# Shaping a minibinder for a bacterial anti-sigma factor antagonist

Target, the anti-sigma factor antagonist: MEILKKQIEDMDVLVLKGRLDAASAKELKGKVVALARENRVKLIIDMAGVDFIDSSGLGSLISSLRKVNEKQGDIKMVSLQKQVRSVFELTRSHCIFGIFDDVEAALGSF

Starting minibinder, 78 residues: SPLRRLVRSVSPEQDELLEQFFAELFKVLVRRRQAGASASVSEADKERLFRSLARVIKKADPRAYEELRRQIEEQLAQ

Backbone model:
Amino acid sequence: MEILKKQIEDMDVLVLKGRLDAASAKELKGKVVALARENRVKLIIDMAGVDFIDSSGLGSLISSLRKVNEKQGDIKMVSLQKQVRSVFELTRSHCIFGIFDDVEAALGSF
Amino acid sequence: SPLRRLVRSVSPEQDELLEQFFAELFKVLVRRRQAGASASVSEADKERLFRSLARVIKKADPRAYEELRRQIEEQLAQ
């Protein structure tokens, strides 16, 4: 999985490409933890390039959110593909994360 | 949402346990959906799920544990 980081003001956008499984989710969590240590806790995860998520991927997103919440931050999700959005809805994860159509909408939600 | 409250309430030391609980919840819900409308969740799967939830929150907040357990059981019964 590829992870590209862009910074916009005090927010960071993590653009993901590939599959969100146990290995890639661990890599993502590592980047989130590093940002949180720098007090960068307004995060947007761009999921437009993500075509697969499994149980390990979801679990790692939840713990990443908790790490950011410790510092009164948040993680917003954007551009979920249909199959991934269905998994979020089935698992009620759409009630846990703020989900937006695109990065611009998520930026405005902070 | 009770799940949102769970995520916000657990301590940092329990992050791995929280991951395990959501991973188990994902597996149970996705397996049930793939098995079709008549499928029931096995008692072994339910026991493993609720044991993982108990490790996260039961000692710290037994009322929240019982509320979450009840709501998840209702969802699984649908």
């Amino acid at each position: 999985m590829e992870i590209l980081k862009k910074q916009i003001e005090d927010m960071d956008v993590l653009v993901l490409k590939g599959r969100l499984d146990a290995a890639s989710a661990k890599e993502l969590k590592g980047k989130v933890v590093a940002l949180a240590r720098e007090n960068r806790v307004k995060l947007i995860i761009d999921m437009a390039g993500v075509d697969f998520i499994d149980s390990s991927g979801l679990g790692s997103l939840i713990s990443s959110l908790r790490k950011v919440n410790e510092k009164q931050g948040d993680i917003k999700m954007v551009s979920l593909q249909k199959q991934v959005r269905s998994v979020f809805e089935l698992t009620r994860s759409h009630c846990i994360f703020g989900i937006f159509d695109d990065v611009e909408a998520a930026l405005g939600s902070f | 949402s009770p799940l949102r409250r769970l995520v916000r309430s657990v301590s940092p030391e329990q992050d791995e346990l929280l991951e395990q609980f959501f991973a188990e919840l994902f597996k149970v819900l996705v397996r049930r959906r793939q098995a079709g409308a008549s499928a029931s969740v096995s008692e072994a799967d339910k026991e493993r799920l609720f044991r993982s939830l108990a490790r996260v929150i039961k000692k710290a907040d037994p009322r929240a544990y019982e509320e979450l357990r009840r709501q998840i059981e209702e969802q699984l019964a649908q």

The target site is mostly helical. Its L58, I62, L65, L90 and I96 offer hydrophobic surface, while K29, R66 and K67 form a positively charged patch. The binder meets it mainly through helix 2, helped by helix 1, the loop between them and helix 4.

All structures and outcomes here are computed predictions, so experiments might disagree. Each variant is compared with its parent, the best design so far.

## Helix 2 and the loop before it

Variant 1. What does P12->A do to affinity for the target?

Result: It raises predicted affinity, and this variant becomes the parent. Both residues only graze target R66 and E70, though binder D15 is no longer close to the like charge of target E70. That relief, or a backbone better suited to helix 2, may explain the gain.

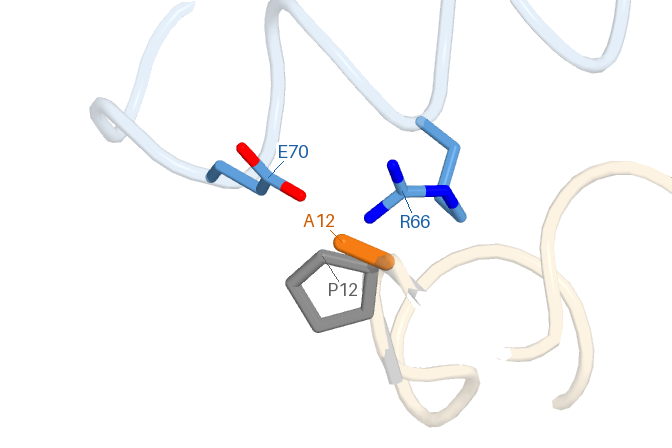
P12->A beside target R66 and E70, with the old side chain gray, the new one orange and target residues blue. The close-ups each come from a single predicted structure, whose polar contacts are dashed; a bond that most other predictions lack is treated as absent in the text.

Variant 2. What happens to affinity when F22->M and L29->M are introduced?

Result: Predicted affinity holds about steady, and the parent stays. These helix 2 positions keep target I62 and L90 but release I96 and T91. New contacts from helix 1 may compensate.

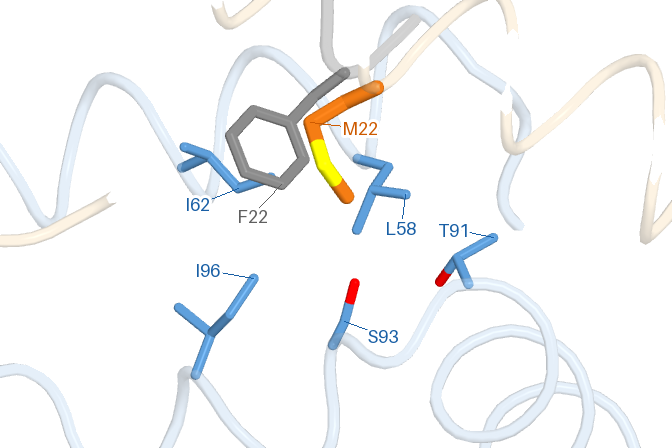
F22->M near target I62 and I96.

Variant 3. Does A12->E leave less affinity than the parent has?

Result: No, predicted affinity is about the same, so A12 stays. Glutamate forms a salt bridge with target K67 but approaches the negative E70, and the effects may cancel.

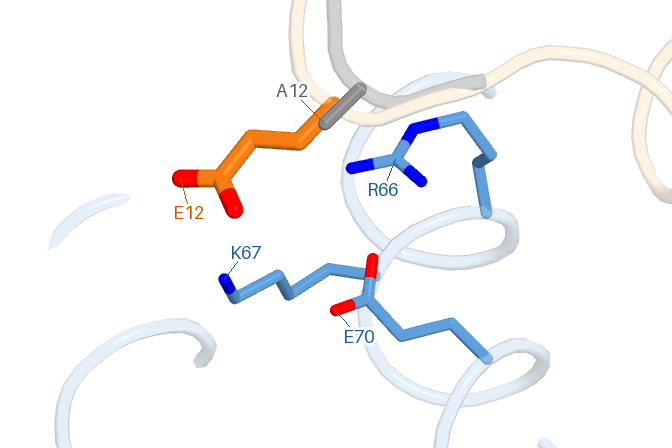
A12->E near target R66, K67 and E70.

Variant 4. If we make A12->W, E19->L and F22->H, do we lose affinity?

Result: Yes, predicted affinity falls sharply. W12 finds no stable partner, L19 cannot keep the salt bridge to target K29, and the more polar H22 loses target I96. Any of these helix 2 mutations could contribute.

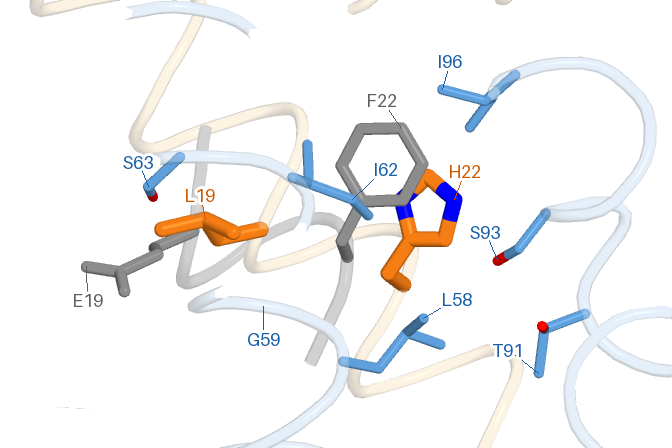
E19->L and F22->H near target G59, I62, S63 and I96.

Variant 5. Does F26->H hurt or help binding?

Result: It hurts predicted binding. On helix 2, F26 rests against target D54, S55, L58, V87 and T91. Histidine adds a hydrogen bond to the S55 backbone but loses V87, suggesting that a polar ring suits this partly hydrophobic spot poorly.

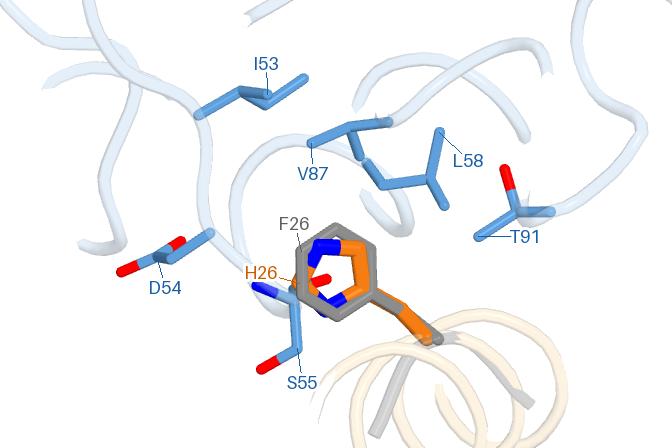
F26->H among target S55, L58, V87 and T91.

Variant 6. Which binds more tightly, the S11->W variant or the parent?

Result: The parent, by a wide predicted margin. Loop residue S11 only brushes target R66, whereas tryptophan makes a backbone hydrogen bond to it and reaches target I96. The binder shifts, perhaps to fit the bulky ring, and its V7 leaves target L65 and R66.

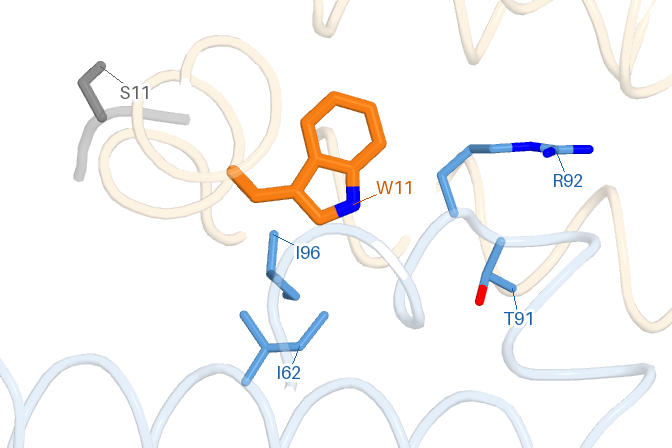
S11->W near target I62 and I96, with the old binder laid onto the new pose.

Variant 7. What do S11->V, E19->N and R33->V do to affinity?

Result: They lower predicted affinity greatly. The binder cannot be placed reliably, so its new contacts are unknown. One possible cost is that neutral N19 cannot replace the salt bridge to target K29.

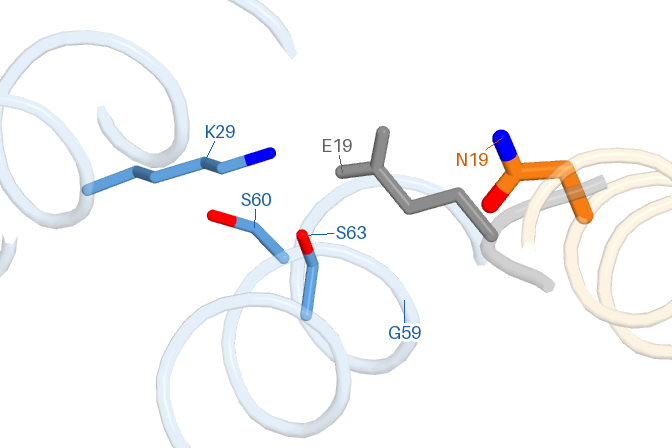
E19->N with target K29, G59, S60 and S63.

## Around the target's basic patch

Variant 8. What happens to affinity when D15->E is introduced?

Result: Predicted affinity rises, and E15 is carried forward. This helix 2 position keeps its salt bridges to target R66 and K67, adds another to K29 and packs against S63. The extra methylene probably lets the same charge reach more of the patch.

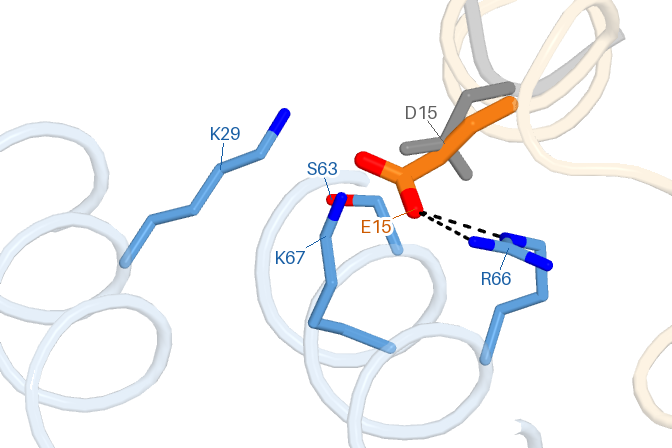
D15->E among target K29, S63, R66 and K67.

Variant 9. Does the variant with V10->W, S11->Y and K27->R retain less affinity than the parent?

Result: Yes, it is predicted to retain far less. In the parent, V10 holds target R66 through packing and a backbone hydrogen bond, and K27 touches target S55. Two aromatic rings may crowd the loop, but there is no dependable structure to confirm this.

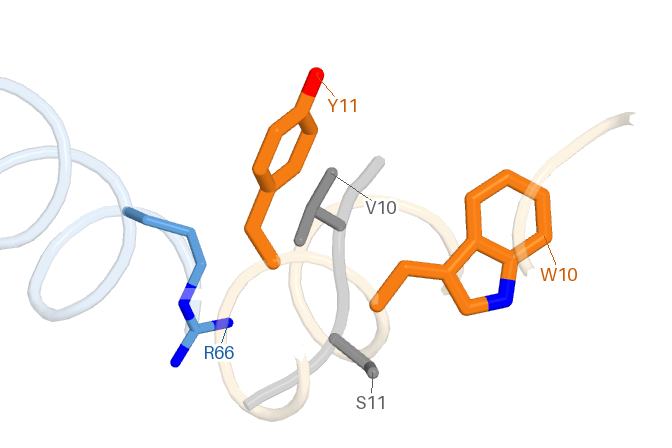
V10->W and S11->Y near target R66, with the variant laid onto the parent's pose.

Variant 10. If we make V10->M, E15->R and A23->L, do we lose affinity?

Result: Yes, computed affinity drops steeply. How this variant sits on the target is uncertain. R15 would bring positive charge to the basic patch, a plausible penalty, though the larger residues at 10 and 23 may matter too.

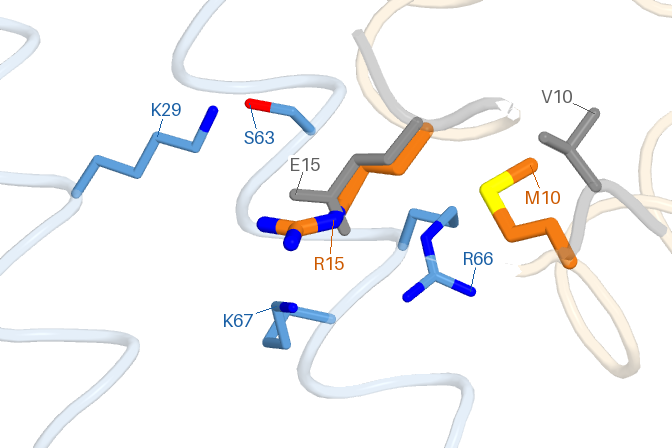
E15->R and V10->M near target K29, R66 and K67, with the variant overlaid on the parent's pose.

Variant 11. Does E15->W hurt or help binding?

Result: It hurts predicted binding badly. Tryptophan lies against target I62, L65 and R66 in a shifted pose, and the glutamate's salt bridges vanish. Hydrophobic packing appears a poor substitute for charge pairing here.

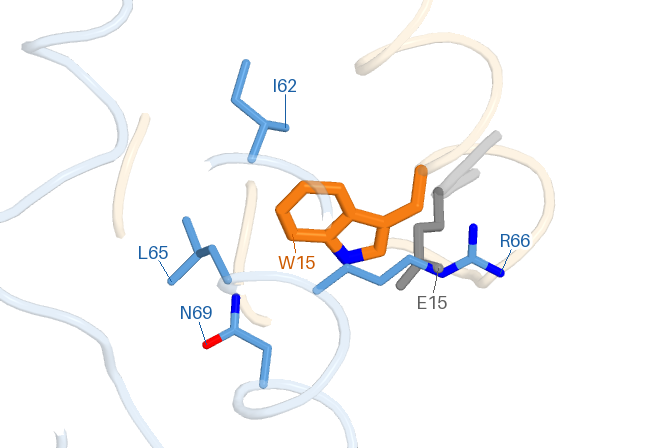
E15->W near target I62, L65 and R66, with the old binder laid onto the new pose.

## Helices 1 and 2 along the hydrophobic surface

Variant 12. Which binds more tightly, the parent or the variant with L3->W and F26->A?

Result: The variant is predicted to, and it becomes the parent. On helix 1, W3 keeps target I96 and adds R92, whose side chain can lie along an aromatic ring. A26 retains only target S55, while binder V7 and L25 pick up target I96 and T91, respectively. The gain belongs to the pair, since neither mutation is tested alone.

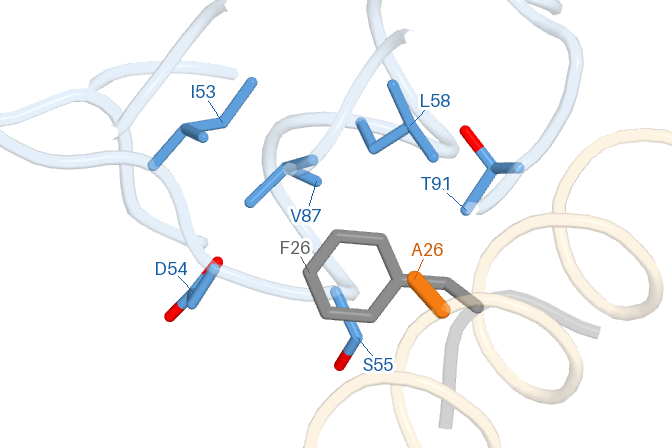
F26->A near target S55, L58, V87 and T91.

Variant 13. What do W3->L and A12->P do to affinity?

Result: They lower predicted affinity sharply. L3 touches target R92 but loses I96, P12 still makes little contact, and binder E15 loses its bridge to target K29. This fits the earlier gains, without showing which reversal costs more.

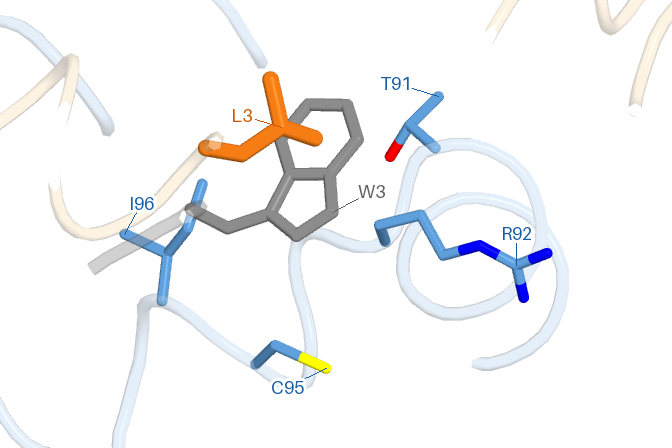
W3->L near target R92, C95 and I96.

Variant 14. What happens to affinity when R32->K is introduced?

Result: Modelled affinity is essentially unchanged, and R32 stays. Neither side chain makes lasting contact with the target from this helix 2 position, and the charge is conserved.

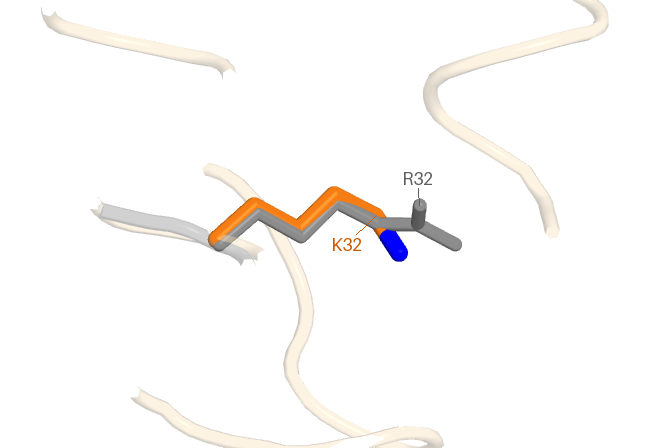
R32->K, with no target residue close enough to draw.

## The flanking helices and the loop

Variant 15. Does the variant with L49->V, Q75->L and L76->F retain less affinity than the parent?

Result: No, it is predicted to hold more, and all three mutations are kept. On helix 4, position 75 trades a hydrogen bond to the backbone of target L90 for packing against target R92. Positions 49, on helix 3, and 76 have no steady target contact before or after, but could act through the binder's fold.

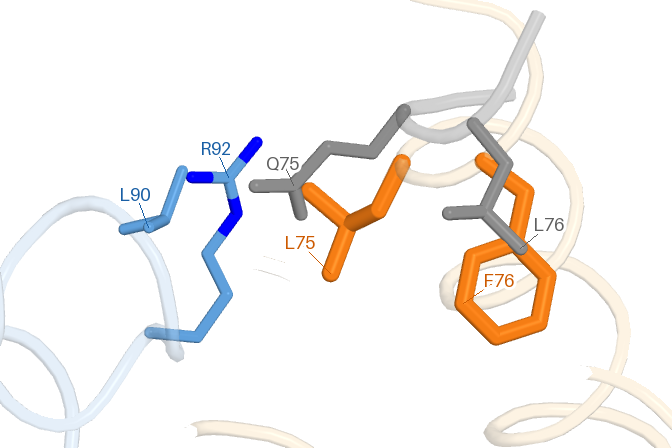
Q75->L and L76->F with target L90 and R92.

Variant 16. If we make V7->I, S11->D and E15->P, do we lose affinity?

Result: Yes, the predicted loss is large. I7 on helix 1 loses target L65, D11 finds no partner, and P15 gives up the salt bridges to the basic patch. Proline may also distort helix 2, although the effects cannot be separated.

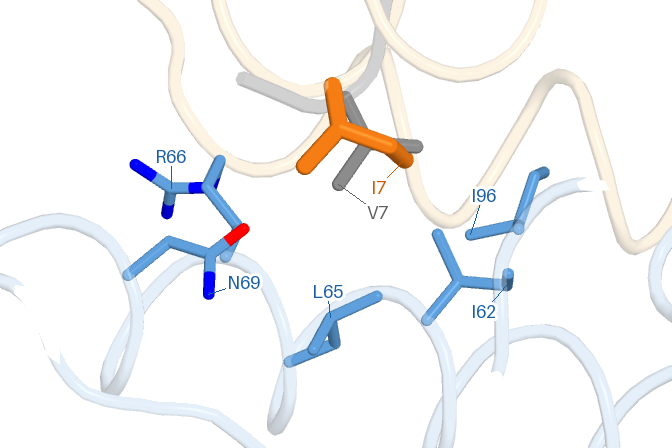
V7->I near target L65, R66 and I96.

Variant 17. Do R4->H, V10->R and L75->V hurt or help binding?

Result: They hurt predicted binding severely. H4 on helix 1 gains a hydrogen bond to the backbone of target C95, but R10 loses valine's hold on target R66, and the shorter V75 scarcely reaches target R92. Lost packing and added positive charge near the basic patch may both contribute.

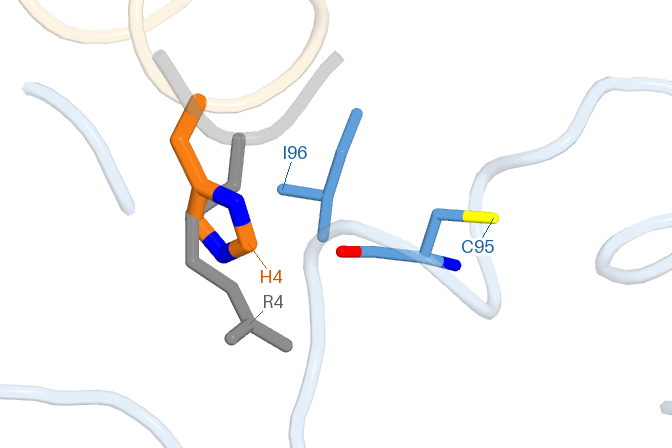
R4->H beside target C95 and I96.

## The whole interface

The best design is variant 15, which carries L3->W, P12->A, D15->E, F26->A, L49->V, Q75->L and L76->F. It is predicted to bind far better than the start, and its interface is modelled with confidence.

Final sequence: SPWRRLVRSVSAEQEELLEQFFAELAKVLVRRRQAGASASVSEADKERVFRSLARVIKKADPRAYEELRRQIEELFAQ

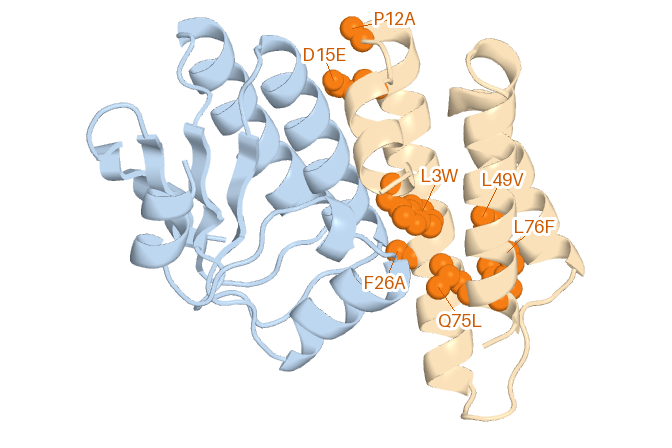
The final complex, with the target pale blue, the binder pale orange and side chains that differ from the start as orange spheres.

The predictions favor acidic side chains facing the target's basic patch. Glutamate at binder position 15 has the clearest support, reaching target K29, R66 and K67, while binder E19 pairs with target K29 and hydrogen-bonds to S63. Nearby, position 12 does better with alanine or glutamate than with proline.

They also favor hydrophobic packing: binder V7, L18 and F22 across target I62, L65, R66 and I96, binder L29 on target L90, and binder W3 and L75 on target R92. Support for W3, L75 and the small A26 comes only from combined mutations.

The loop fares best as it starts, with V10 against target R66 and a small serine at 11. The predictions argue against tryptophan at 11 or 15 and histidine at 26. Less directly, they discourage enlarging V10 or removing the charge of E19, changes seen only in combinations that fare far worse.